Engineer: The target is the protein NrdI, from the Terrabacteria group: MLIVYASKTGNVERFVRKLPAPRLLRICTGEEEVSEPCVLLTYTTGLGQVPPEVERFARRNQTHIRAVAASGNRNWGSNYAKAADRLAASFGFKVIHKFELSGRTEDVTRFWEGVRALALPRA

The starting binder is a nanobody of 123 residues: QVQLVESGGGLVQAGGSLRLSCTASGRTGIIADVAWFRQAPGKERDRVSAIWFGDGDTWYHDSVKGRFTISRDNAKNTVYLQMNSLKPEDTAVYYCAATVIDLSPTFTFSDYWGQGTQVTVSS

This is the structural model for those sequences.
């Protein structure tokens, strides 16, 4: 599975390195193009906004993005991982997981449960 | 491989209704979602609506909320888009797309697209 991610402070980078995912693409400019289905992982700004490079990537590649997950900081309250919700509202991506900072082992499990839940009911 | 066939497009007066169908056939993995996209001349292909097979959740672009309804008939392997209160701005080629997921440990997504069906809304 192709995982496309953006990371500002290293949190999302550390999370994707915990996944047994075979392929990663880092968003640098937002002008990157994909030709296959992918899952998008993003960080959230302190105001709960989608990072500009992520929004540009999403608009350019929306036909290939099947799901989104976001890192957040619970100290931001209602803005916790809100980038995922904004992307879902704007582009119709399924939010499969939100995790704090770089995530824990449970977040890896819940991420894969979220991918499975795209096709199958949760147990 | 999966084959998708759209039908139900045509010419309709503003305020009218159409029902699009997307029928899947062939060898499939597990379908995670079906989405409808549309592309007007000179514009990008945008997601209009989606339905996720895992939980039955749906999504609608703001421009079609309250007017369009996506639904699924499992017995016929068909997804429908009921389009009511049509406007000239809805004129586009409509495409259905399916995301197929392989539930192996690394999960693999595959995309399949229909040929498109023309919808024309006259004033």

How does it sit, with residues numbered sequentially along each chain?

Analyst: All the structures and binding effects here are computed, not measured. The binder's CDR1 lies against target L118 and A119, at the end of a helix. In CDR2, W52 rests against target G92 and K94, while D55 and D57 form salt bridges with that lysine. In CDR3, F107 and F109 cover a largely hydrophobic patch including target M1, W112 and V115, and T99 and D111 engage target R66. The framework meets target Q62 and T63.

Engineer: Can you tell me if D55Y/T99Q/F107Y makes it a weaker binder?

Analyst: Yes, far weaker in the prediction, with no reliable placement on the target. The swaps disturb the salt bridge to target K94, the hydrogen bond to target R66 and the ring lying against target W112. Any could be responsible. The starting design remains the reference, our best so far.

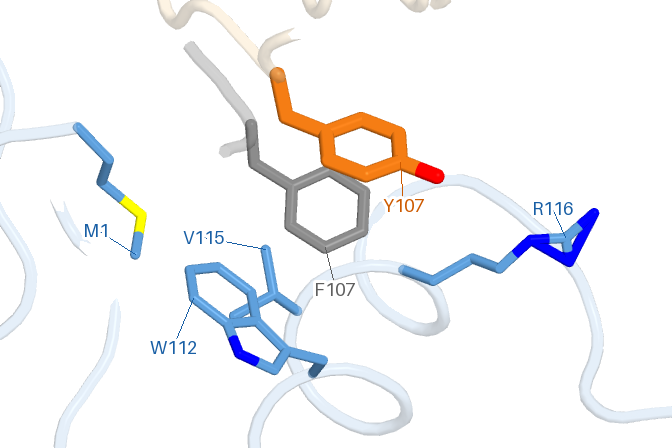
F107Y is overlaid on the reference pose, with the old side chain gray, the new one orange, and target M1, W112, V115 and R116 blue. Each close-up shows one of several predicted models, with close polar atoms joined by dashes; a bond that most other predictions lack is treated as absent in the text.

Engineer: Would I30L hurt how the binder sticks?

Analyst: No, it should help, actually. In CDR1, isoleucine contacts target A119, whereas leucine reaches target L120 too. Its different branching may suit this hydrophobic helix end, although binder F109 loses contact with target L118. This variant becomes the reference.

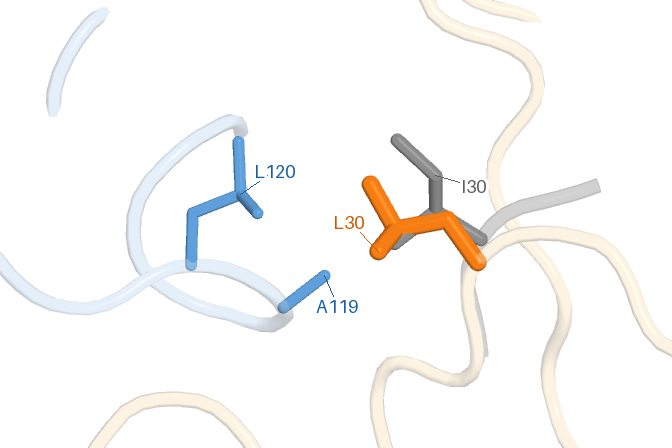
I30L is shown beside target A119 and L120.

Engineer: Does I31Y/D111L reduce affinity?

Analyst: No, predicted affinity increases. Position 31 in CDR1 only grazes the target with either side chain. Leucine at 111 gives up the salt bridge to target R66, and the framework loses hydrogen bonds, while binder F109 regains target L118. These contacts don't readily explain the gain, but both swaps carry forward.

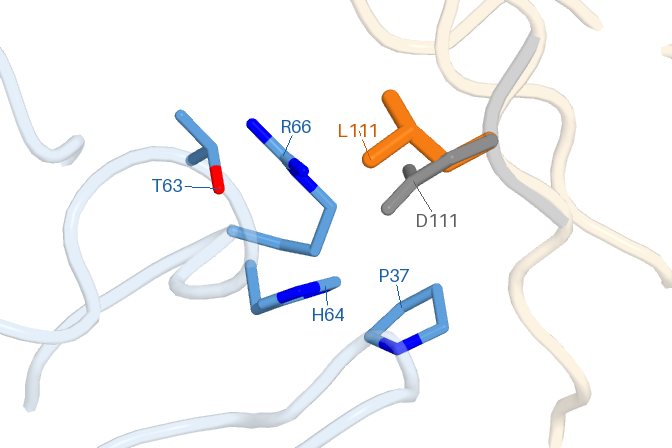
D111L is shown with target P37, T63, H64 and R66.

Engineer: After G54A/T106G, how well does it bind?

Analyst: Probably about as well as before. In CDR2, position 54 trades a backbone hydrogen bond with target L118 for packing against target A119 and L120. In CDR3, position 106 goes from glancing contact to a backbone hydrogen bond with target M1. The changes may offset each other, and neither is kept.

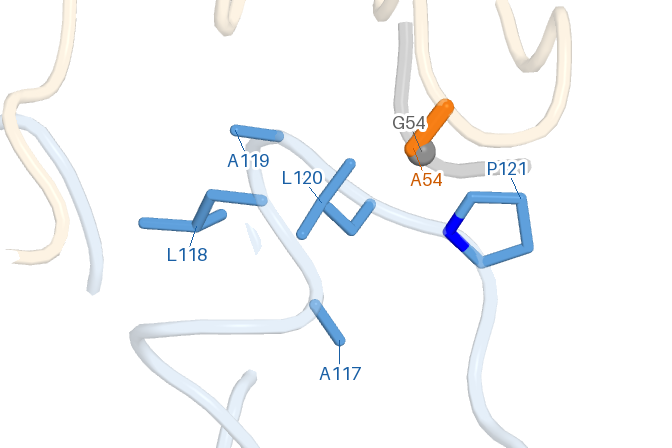
G54A is shown along target residues A117 to P121.

Engineer: Could Y31M/T99Q/F109M cost the binder some grip?

Analyst: Yes, the modelled grip loosens sharply, and no dependable complex emerges. Binder Y31 is peripheral in the reference, but T99 hydrogen-bonds to target R66 and F109 nestles among target M1, P37, V39, R66 and L118. T99Q again accompanies a large loss, though it isn't isolated. The reference stands.

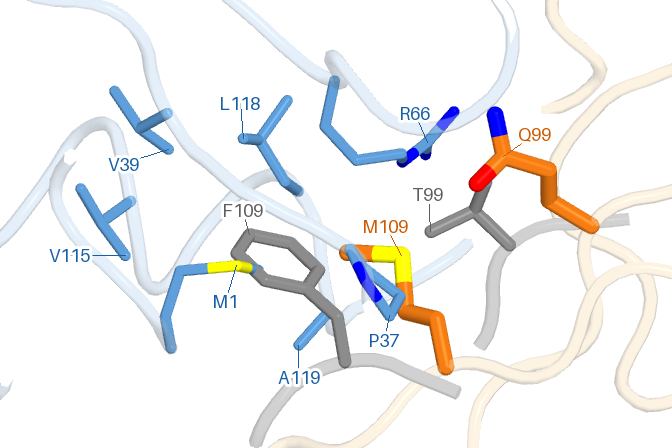
F109M and T99Q are shown with target M1, P37, V39, R66 and L118.

Engineer: Is binding gained or reduced with L111E?

Analyst: Neither; it's predicted to be about unchanged. Leucine only brushes the target, whereas glutamate contacts target P37, hydrogen-bonds to H64 and forms a salt bridge with R66. The cost of stripping water from the charges may cancel that benefit. The reference keeps leucine.

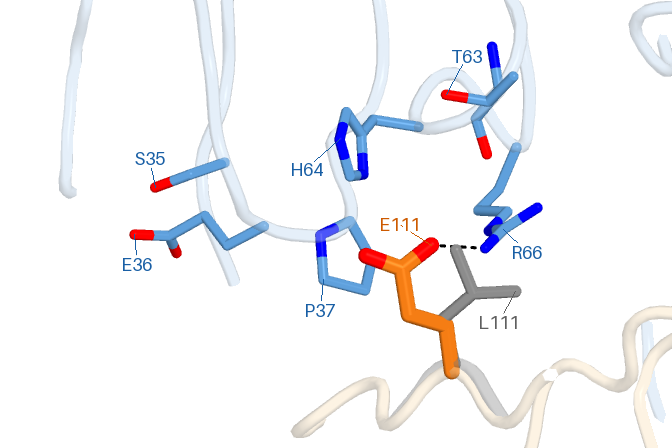
L111E is shown with target P37, T63, H64 and R66.

Engineer: I wonder whether W52T makes this a weaker binder.

Analyst: Yes, a far weaker one is expected, with no trustworthy bound arrangement. The CDR2 tryptophan lies against target G92 and K94, and threonine is probably too small to replace that broad surface. W52 stays.

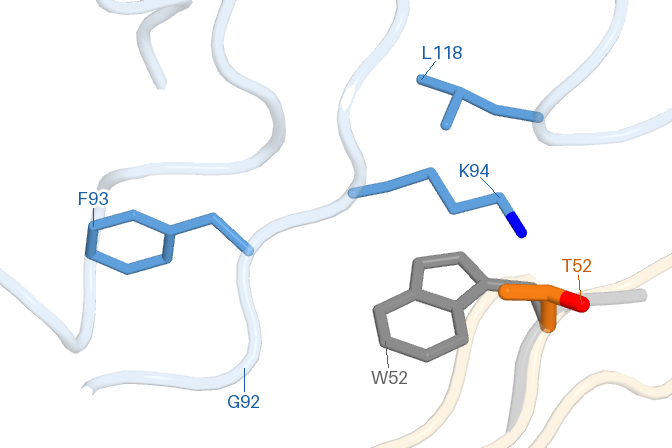
W52T is overlaid on the reference pose beside target G92, F93, K94 and L118.

Engineer: Would I101L/F109L/L111E hurt how it sticks?

Analyst: No, these CDR3 swaps should help. Position 101 extends its contact from target V115 to R116 and A119 as well. The smaller L109 keeps only target M1 and P37, and E111 again bonds with target H64 and R66. The framework also gains contacts with target Q62, T63 and I65. Since L111E alone is neutral, the gain probably involves one or both leucines, perhaps together with the glutamate. This is the new reference.

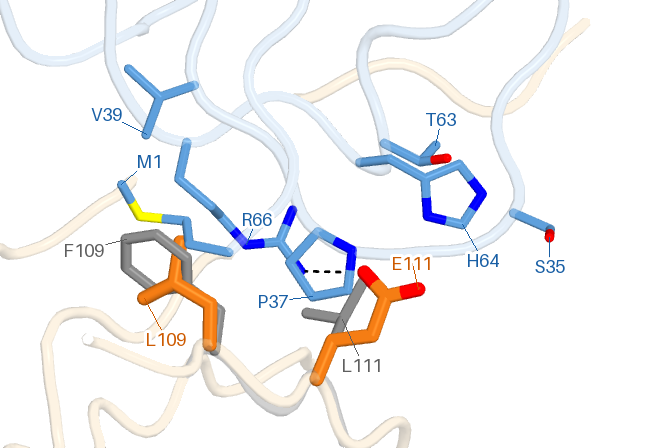
F109L and L111E are shown with target M1, P37, V39, H64 and R66.

Engineer: Does L109N reduce affinity?

Analyst: Yes, computed affinity falls steeply. Asparagine keeps target P37 but loses M1, and binder L30 and A32 lose their hold on target L118 to L120. A new salt bridge between binder D33 and target R66 doesn't compensate. A polar amide seems ill suited to this greasy patch, so L109 stays.

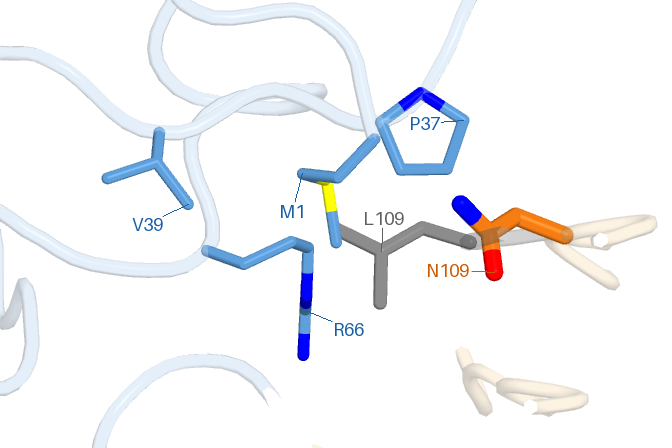
L109N is shown with target M1, P37, V39 and R66.

Engineer: How well does it bind after A32D?

Analyst: Probably far less well, as the prediction can't settle on a placement. This CDR1 alanine sits against target L118, where aspartate would likely press a charge onto a hydrophobic side chain. The swap is dropped.

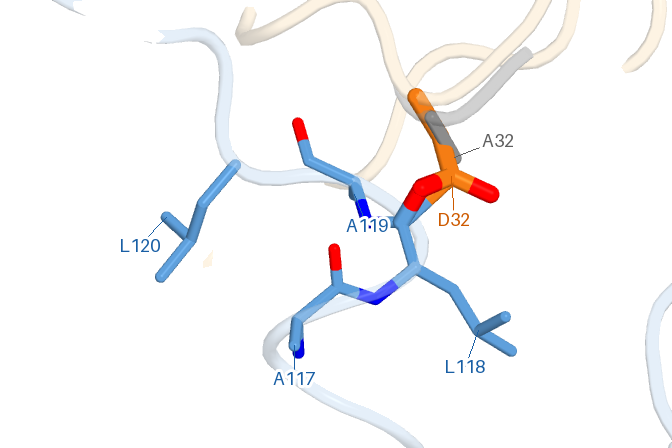
A32D is shown beside target residues A117 to L120.

Engineer: Could S110R cost it some grip?

Analyst: No, the predicted grip stays much as before. Serine and arginine both just skim target P37, suggesting that this CDR3 side chain lies mostly outside the interface. The reference is unchanged.

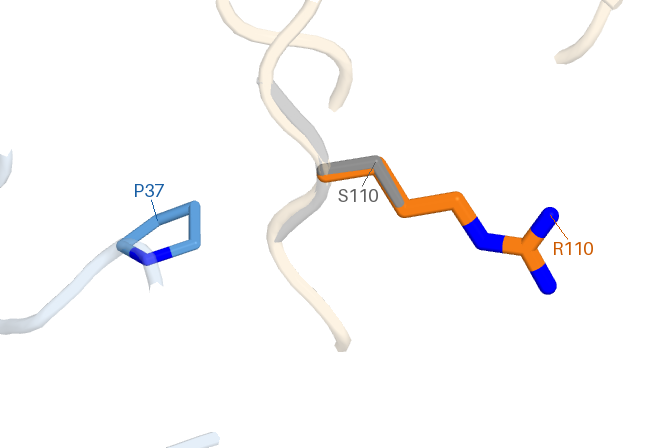
S110R is shown near target P37.

Engineer: Is binding gained or reduced with L30I/A32L/S110R?

Analyst: Greatly reduced, by prediction. Position 30 moves from target A119 and L120 to P121, L32 only grazes target L118, and R110 makes no lasting contact. Binder G54 also loses its backbone bond to target L118. With S110R neutral alone, suspicion falls on undoing the helpful I30L and on added bulk at 32. None is kept.

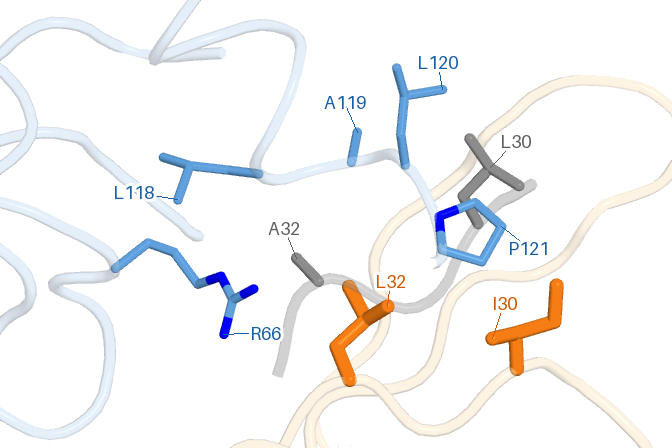
A32L and L30I are shown with target R66 and L118 to P121.

Engineer: Can you tell me whether A32P/L101G weakens binding?

Analyst: Yes, modelled binding is much weaker, and the binder shifts. Proline hardly reaches target L118, glycine gives up leucine's packing along target V115, R116 and A119, and binder L30 slides to target P121. Either swap could loosen the hold on that helix. The reference stands.

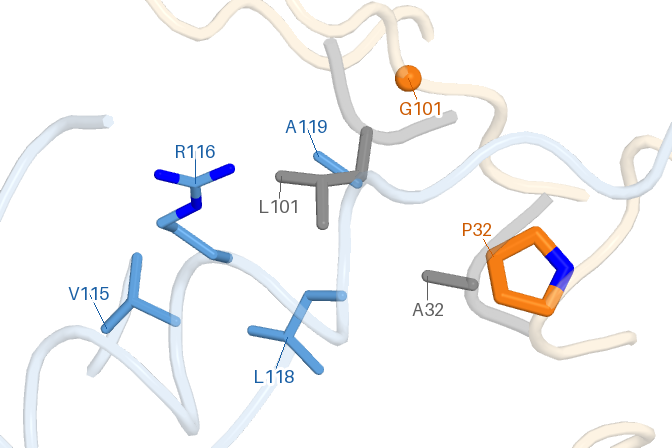
L101G and A32P are shown with target V115, R116, L118 and A119.

Engineer: Would A32G/D33N/D55V hurt how it sticks?

Analyst: Yes, it's predicted to hurt badly, leaving no credible pose. The swaps remove the methyl group against target L118, a CDR1 charge near target R66 and a salt bridge to target K94. Their effects can't be separated, and all are discarded.

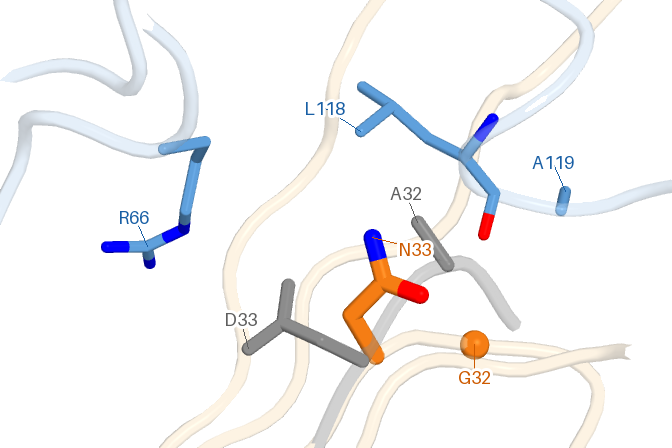
D33N and A32G are overlaid on the reference pose beside target R66, L118 and A119.

Engineer: Does S110T reduce affinity?

Analyst: No, predicted affinity seems steady. Threonine, like serine, makes only glancing contact with target P37, which again suggests a tolerant position. The reference keeps serine.

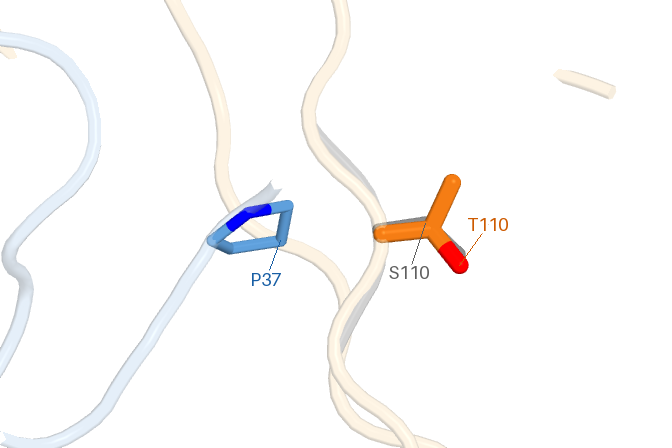
S110T is shown near target P37.

Engineer: After F107A/S110P, how well does it bind?

Analyst: Probably much less well, with no convincing complex predicted. Alanine removes the ring that lies against target W112, V115 and R116. That is a plausible cause, but proline could also distort CDR3, even from the peripheral position 110. Neither carries forward.

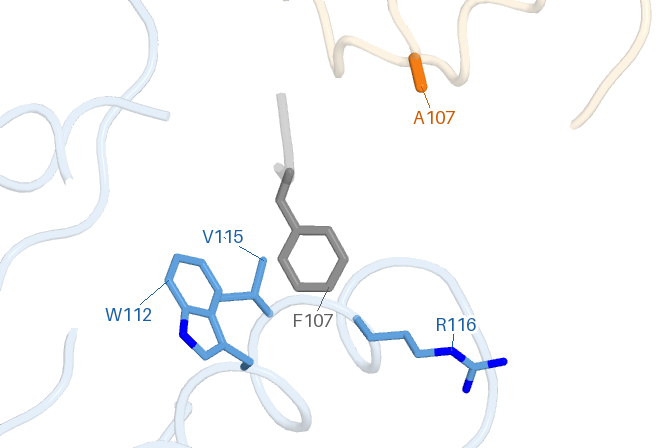
F107A is overlaid on the reference pose beside target W112, V115 and R116.

Engineer: Could Y31H/T99D cost it some grip?

Analyst: Yes, the computed grip loosens severely, and the placement becomes uncertain. Binder Y31 scarcely meets the target, while T99 both hydrogen-bonds to target R66 and rests against it. Aspartate might look a natural partner for arginine, but threonine's fit may matter more than charge. Y31H could also contribute. The variant is set aside.

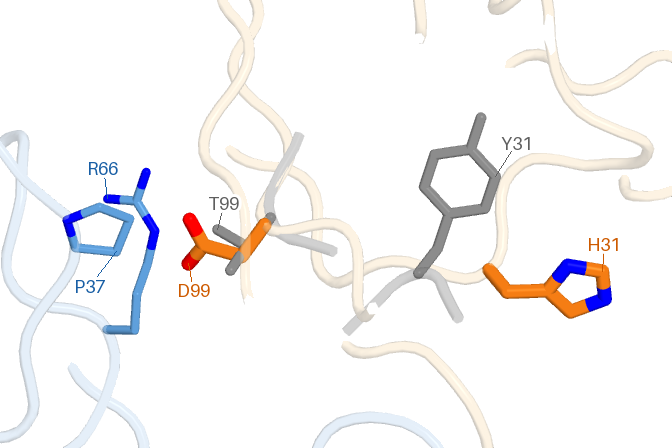
T99D and Y31H are shown with target P37 and R66.

Engineer: Which design comes out best overall?

Analyst: The one carrying I30L/I31Y/I101L/F109L/D111E relative to the start. It is predicted to bind far better than the starting design, with a confidently modelled interface: QVQLVESGGGLVQAGGSLRLSCTASGRTGLYADVAWFRQAPGKERDRVSAIWFGDGDTWYHDSVKGRFTISRDNAKNTVYLQMNSLKPEDTAVYYCAATVLDLSPTFTLSEYWGQGTQVTVSS

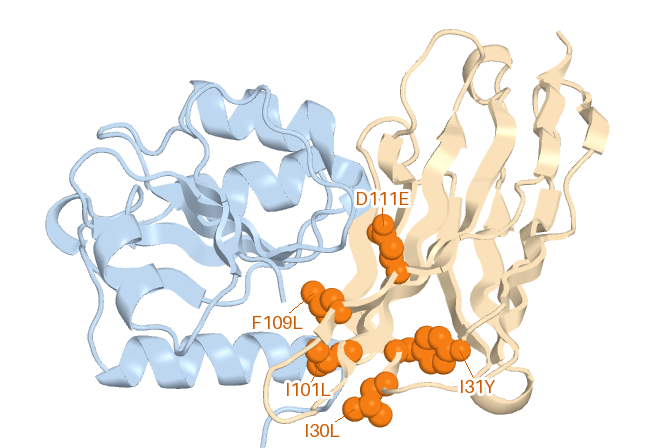
The final complex shows the target in pale blue and the binder in pale orange, with side chains that differ from the start as orange spheres.

Engineer: So what does this target want from a binder?

Analyst: The predictions favor well-fitted hydrophobic side chains along target W112 to L120: leucine at binder position 30, a small alanine at 32 and, judging only from combined swaps, leucine at 101 and phenylalanine at 107. They also favor leucine or phenylalanine at 109 against target M1 and P37, and tryptophan at 52 beside target K94.

Around these, the best design pairs binder D55 and D57 with target K94, and binder T99 and E111 with target R66, though leucine does about as well at 111 in a direct comparison. Binder D46, R47 and W59 add hydrogen bonds whose importance is untested, and position 110 tolerates arginine or threonine.

The predictions argue against aspartate at 32, asparagine at 109 and shrinking W52 to threonine. More tentatively, they discourage other changes at 32, replacing T99 or D55, and trimming the side chains at 101 or 107.